# A minibinder against a Paenibacillus signal peptide containing protein

The target was a signal peptide containing protein from Paenibacillus.

Target sequence: MKKKIFIGVSAACLALSFFVGQYISTSSVQSENHLAVADNNLPLNEQVWGTQVAIKGTVIKQEDSSLREADVPGQGFSFPVTPATVQVTEVLYGDVDTKQLTLLQHGSDDDKKSAAHFVKVGQEYILLLTKTEDGKYWSYNYDDGIWNVVNGKVTKNTEQISKSLMTMSDKSEKVFKDEIVKAIKNQKKSSQ

Starting binder sequence: SLLEIAKKYKEKARDNVIMQRNFEEIIKKIENDDDDDDDDDIEELKYLAGSLIEQLKSIKKQQQ

All structures and binding outcomes described here were computed by a model, and none was measured.

## Helix 3 beside target W138 and H106

Q55L, in the binder's third helix, weakened predicted binding relative to the starting design. Glutamine had rested against target W138 and hydrogen-bonded to the backbone of target S139 and N141. Leucine touched target T130 and W138 but could not form those bonds. The binder also moved, separating its I53 from target F77 and loosening its E54 from W138. Leucine's shape may have disturbed the fit, so the missing bonds need not have been the cause. The mutation was dropped.

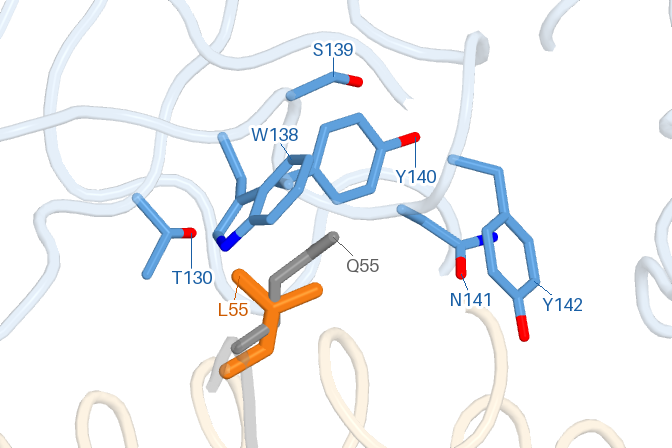
Q55L near target T130, W138, S139 and N141, with the old side chain in gray, the new one in orange and target residues in blue. In every panel, a dashed line is a polar contact in that particular model; the discussion ignores those that don't recur across predictions.

E44Y, earlier in helix 3, was favored by the calculation, and this variant became the current lead. Glutamate had only grazed target K113, whereas tyrosine lay against target H106. As the binder resettled, its Y47 gained target W138 and Y142, although some contact with target P80, F77 and R68 was lost. An aromatic ring probably offered this surface more than a loosely engaged carboxylate had.

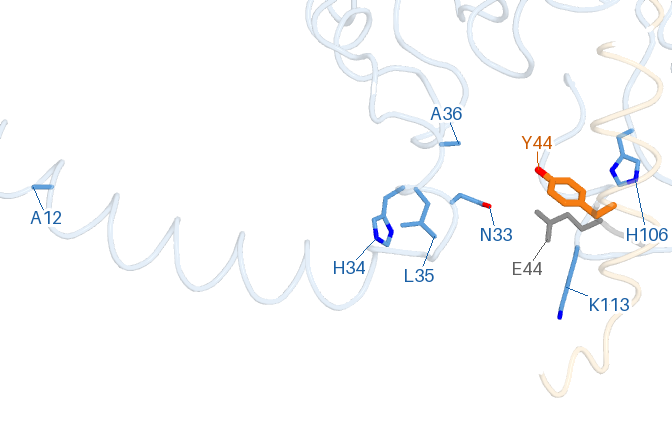
E44Y with nearby target residues, including L35, H106 and K113.

## The loop region and the face toward target Y142

V17K, at the start of helix 2, left computed binding about level and was not adopted. Valine had touched target L42 and S190; lysine, in a shifted complex, retained only S190. The hydrophobic contact with L42 seemed to contribute little.

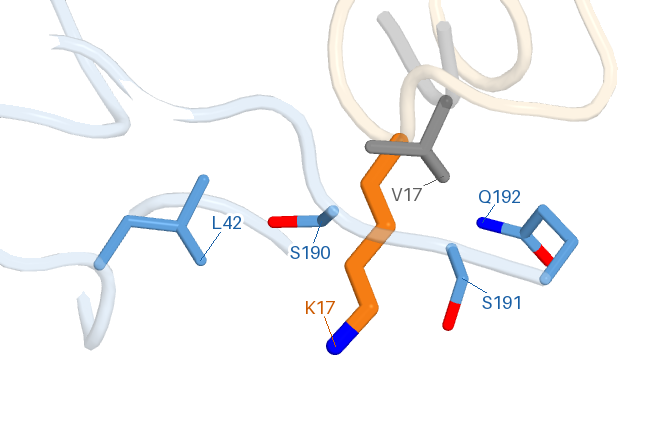
V17K beside target L42, S190, S191 and Q192.

The calculation was indifferent to L48Q, in the middle of helix 3, and leucine stayed. Both side chains leaned on target Y142. The hydrogen bond to Y142 also persisted, as it came from the binder's backbone and required no particular side chain.

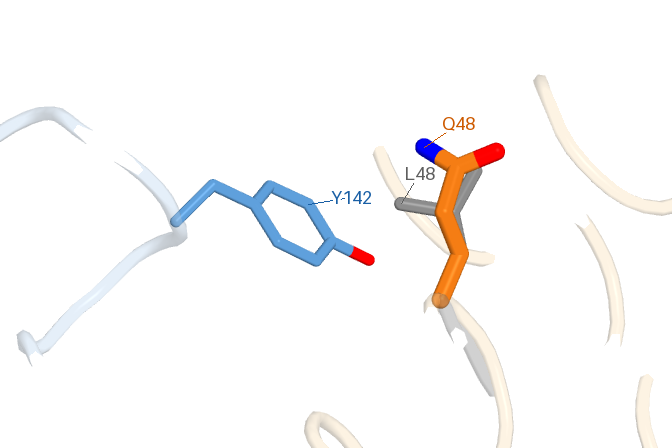
L48Q next to target Y142.

D15Q, in the loop between helices 1 and 2, made the design far less likely to bind, by the model, and was rejected. Aspartate had formed a salt bridge with target K189. With glutamine, the binder could not be placed reliably, so no new contacts could be read. A neutral amide cannot replace a charge pair, which suggested that the negative charge helped anchor this loop.

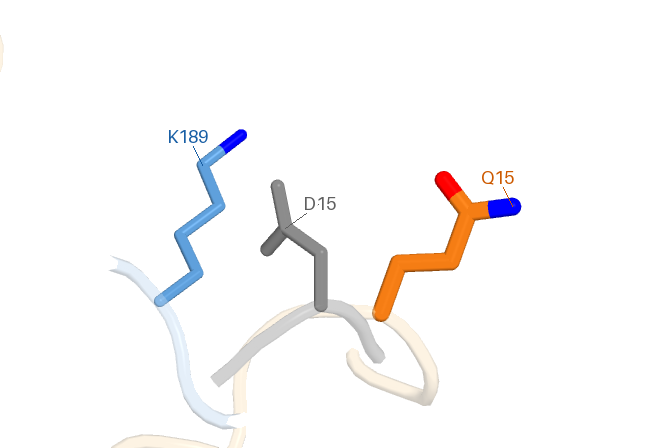
D15Q near target K189, with the variant laid onto the earlier design's pose.

With L48M in helix 3, predicted binding was essentially unchanged. Methinine preserved the packing and backbone hydrogen bond with target Y142 and also reached target L35, while a shift let binder E43 hydrogen-bond to target H106. The added contacts brought no evident benefit, and the current lead kept leucine at this apparently tolerant position.

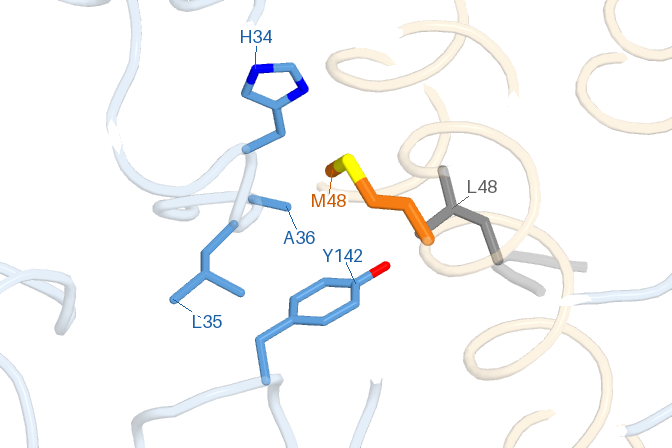
L48M among target H34, L35, A36 and Y142.

## The middle of helix 3

A49M made no appreciable difference to computed binding and was set aside. Alanine had lacked a consistent partner, and the longer methionine reached target F77. Elsewhere, new contacts with target N40 and K113 appeared, while binder N22 left target Y142 and binder Y47 left target F79 and W138. The gains and losses may have cancelled.

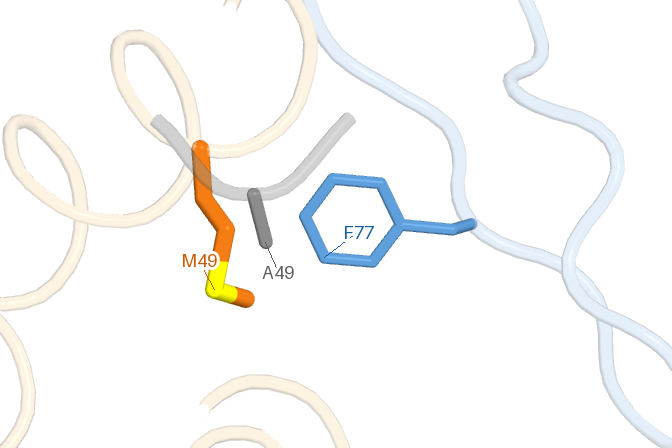
A49M alongside target F77.

Computed binding fell sharply with K46I, so lysine was retained. It had lain against target F77, and the isoleucine variant yielded no trustworthy arrangement of the complex. Lysine's flexible hydrocarbon stem can cover an aromatic ring while leaving its charge in water, which a shorter, branched residue might fail to imitate. That one contact, however, did not explain the size of the loss.

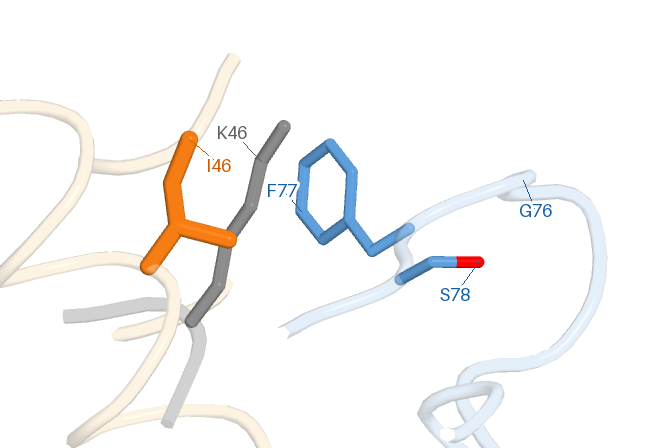
K46I near target G76, F77 and S78.

L52N was disfavored by the calculation and discarded. Leucine had made only light contact with target Y142, and asparagine formed a hydrogen bond to it. Yet the binder moved, parting its N22 from target Y142, its Y44 from target H106 and its Y47 from target W138. The new bond probably did not repay the lost packing and the cost of taking an amide out of water.

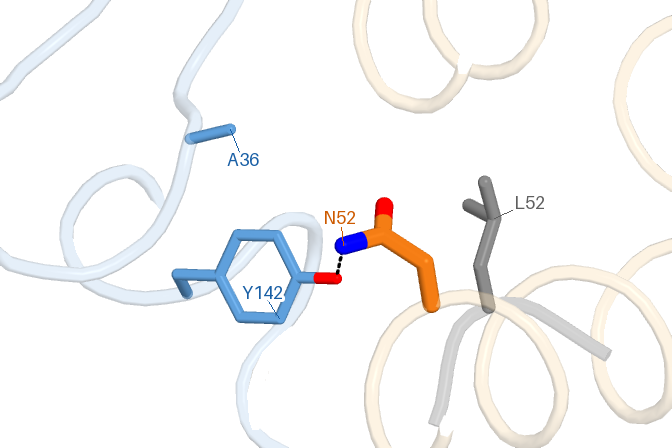
L52N with target A36 and Y142.

Y47S strengthened predicted binding and joined E44Y in the current lead. Tyrosine had contacted target F79, H106, W138 and Y142. Serine instead sat against target P80 and H106 and hydrogen-bonded to the backbone of target G107. In the adjusted complex, binder D41 formed a salt bridge with target K113, binder L48 met target H106, and binder E54 regained its packing with target R68. Despite its aromatic contacts, the large ring may have kept the helix from a better seat.

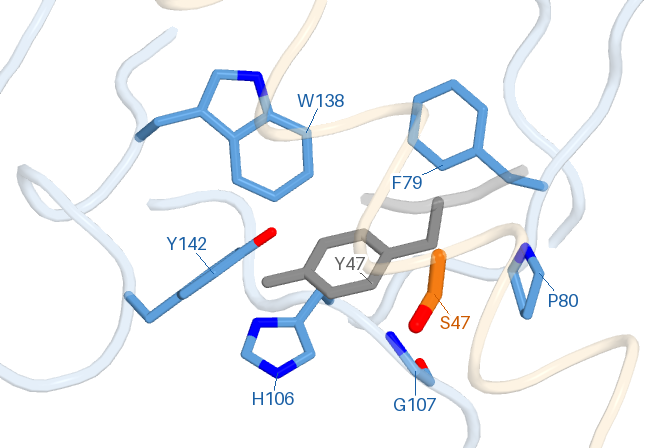
Y47S amid target F79, P80, H106, G107, W138 and Y142.

## The ends of helix 2 and the flanks of helix 3

The V17P variant was about as likely to bind as the current lead, by the model, and was not carried forward. Valine had been brushing target L42 and S190, and proline settled against S190, with additional contacts from helix 3 to target P80 and Y140. Proline is often accepted in the first turn of a helix, which may explain why helix 2 tolerated it.

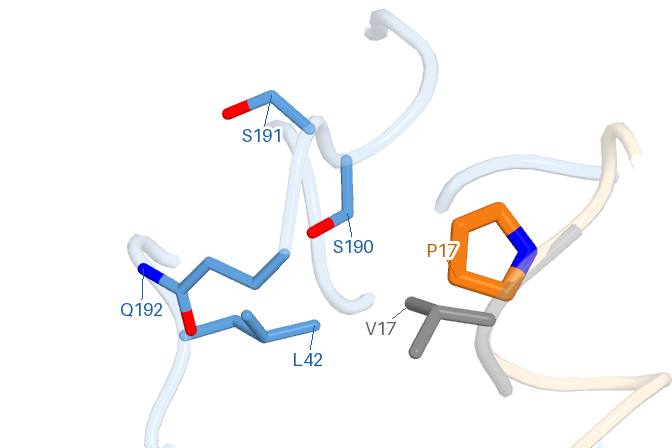
V17P beside target L42, S190, S191 and Q192.

Predicted binding held steady with Q55V in helix 3, and glutamine remained. Valine kept the contacts with target T130 and W138 while giving up the hydrogen bonds to the backbone of target S139 and N141. Those bonds therefore looked dispensable, and the earlier penalty for leucine more plausibly arose from its shape and the accompanying displacement.

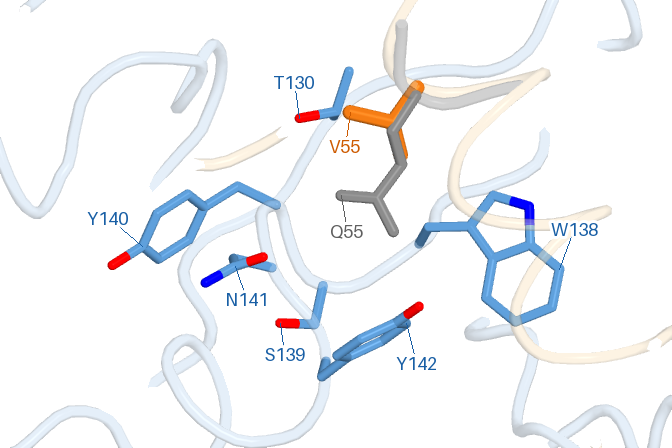
Q55V near target T130, W138, S139 and N141.

D41E, near the start of helix 3, was neither favored nor disfavored by the calculation and was passed over. Both acids formed a salt bridge with target K113, so the site apparently accommodated the extra methylene without gaining from it.

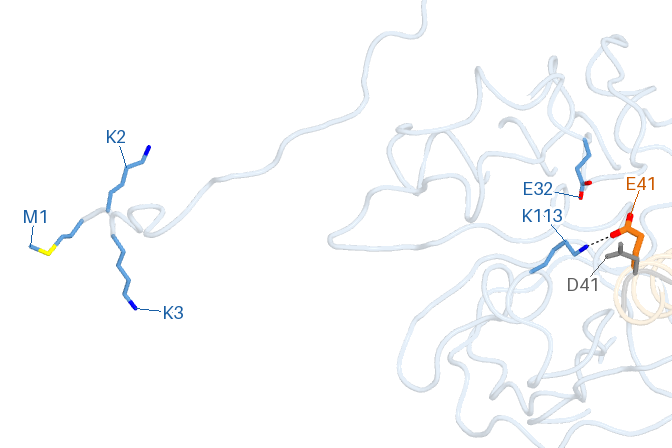
D41E with target K113 and neighbors including K2 and K3.

At the end of helix 2, N32E had no notable effect on computed binding and was not kept. Neither asparagine nor glutamate engaged the target consistently, presumably leaving the added charge without a partner.

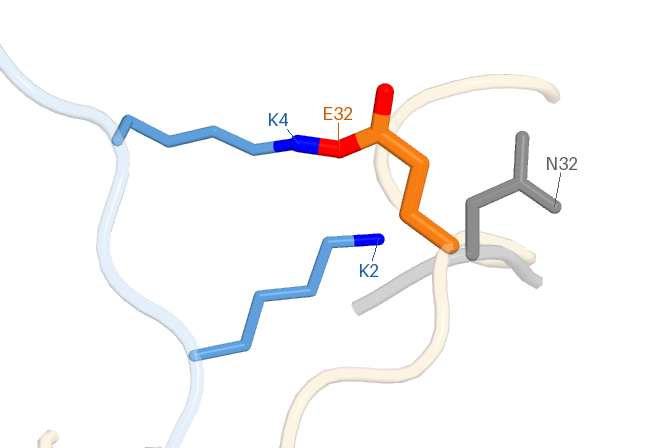
N32E shown with target K2 and K4.

## The binding face of helix 3 and the charged edges

G50I, midway along helix 3, gave much weaker predicted binding and was rejected. Glycine had just skimmed target F77 and F79, while isoleucine pressed against target A70 and F79. The binder was displaced: its loop gained hydrogen bonds, but its I5, Y9 and S47 lost target Q75, V72 and P80, respectively. The branched side chain probably acted as a wedge where glycine had allowed a close approach.

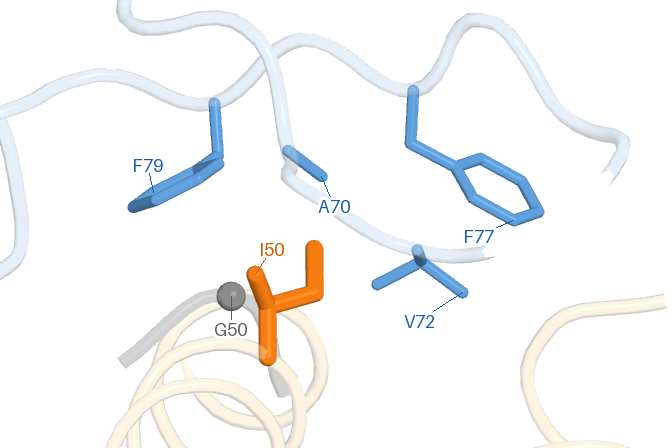
G50I among target A70, V72, F77 and F79.

Q55K, farther along the helix, left computed binding much as it was, and the current lead stood. Lysine exchanged glutamine's partners, target T130, W138, S139 and N141, for target W49 and Y140, touching both and hydrogen-bonding to their backbone. Elsewhere, contacts formed with target K189, W49 and Y142 and lapsed with target V72, R68 and Q52. The site appeared to offer alternative arrangements of similar worth.

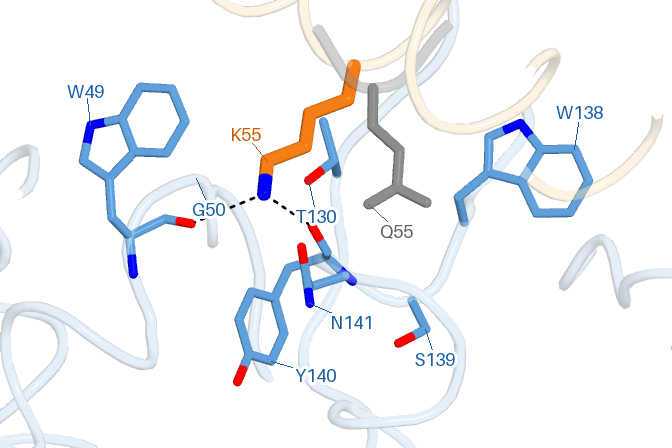
Q55K near target W49, T130, W138, S139, Y140 and N141.

The calculation strongly disfavored the loop mutation D15Y, and aspartate was retained. Tyrosine lost the salt bridge to target K189 and made only glancing contact with K189 and S190. A new hydrogen bond from binder S47 to the backbone of target P80 did not compensate. With both an amide and an aromatic ring faring so poorly, loss of the negative charge was the likeliest shared cause.

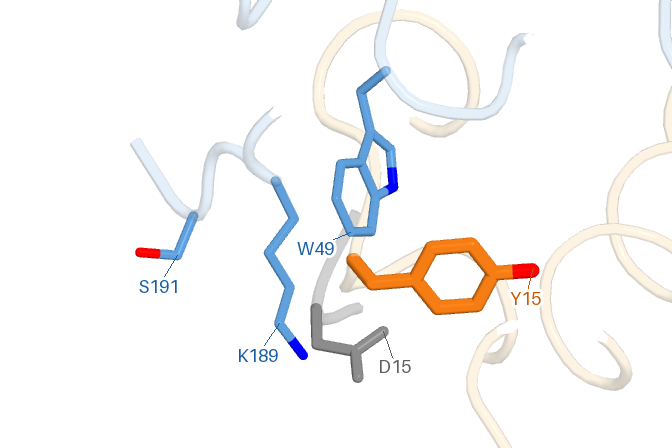
D15Y beside target W49, K189 and S191.

D41S, early in helix 3, produced no clear change in predicted binding and was not adopted. Serine gave up the salt bridge with target K113 and found no lasting partner. Unlike the charge pair at binder D15, this one seemed expendable.

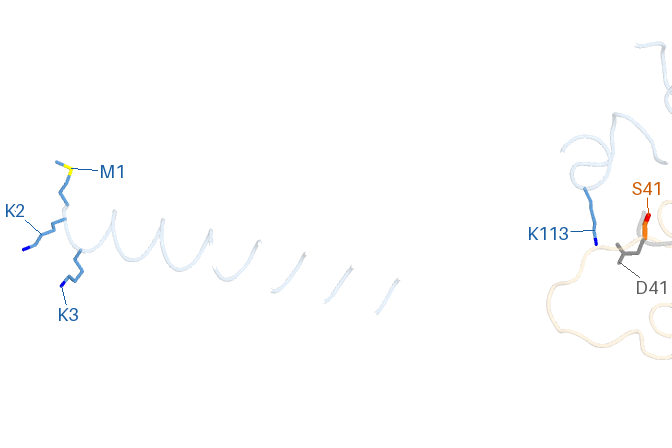
D41S with target M1, K2, K3 and K113.

## The interface as a whole

The best design carried E44Y and Y47S. Its predicted binding was far stronger than that of the starting design, and its interface was modelled with confidence.

Final binder sequence: SLLEIAKKYKEKARDNVIMQRNFEEIIKKIENDDDDDDDDDIEYLKSLAGSLIEQLKSIKKQQQ

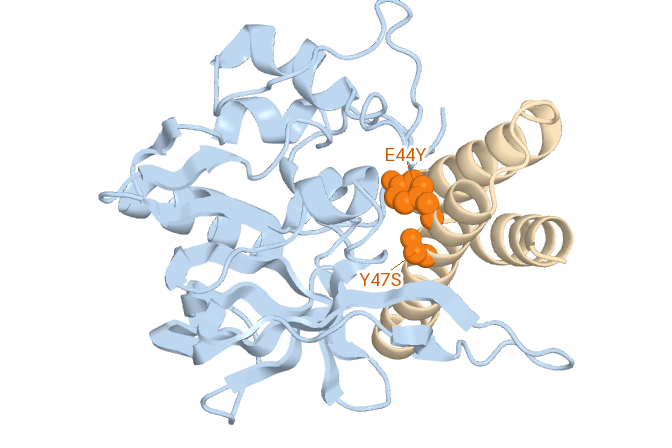
The whole final complex, with the target in pale blue, the binder in pale orange and the side chains changed by E44Y and Y47S as orange spheres.

Helix 3 carried most of the modelled interface, running across target F77, H106, W138 and Y142. Its E54, K57 and K61 formed salt bridges with target R68, D71 and E133, while L2, I5 and Y9 of helix 1 covered the target's V72 to F77 stretch. These six binder positions were never varied, so their individual importance remained unknown.

The predictions favored a small polar residue, serine, at binder position 47 and tyrosine over glutamate at 44. That tyrosine first met target H106 but lay against target K113 in the final complex, so its benefit could not be tied to one partner. They also favored keeping an acidic D15 opposite target K189, lysine at 46 against target F77, glycine at 50, and nonpolar leucine over asparagine at 52 beside target Y142. Binder positions 17, 32, 41 and 48 accepted every replacement tried, and 55 accepted valine or lysine but not leucine. By the model, the changes most to be avoided were removing the charge at 15, putting isoleucine at 46 and adding branched bulk at 50.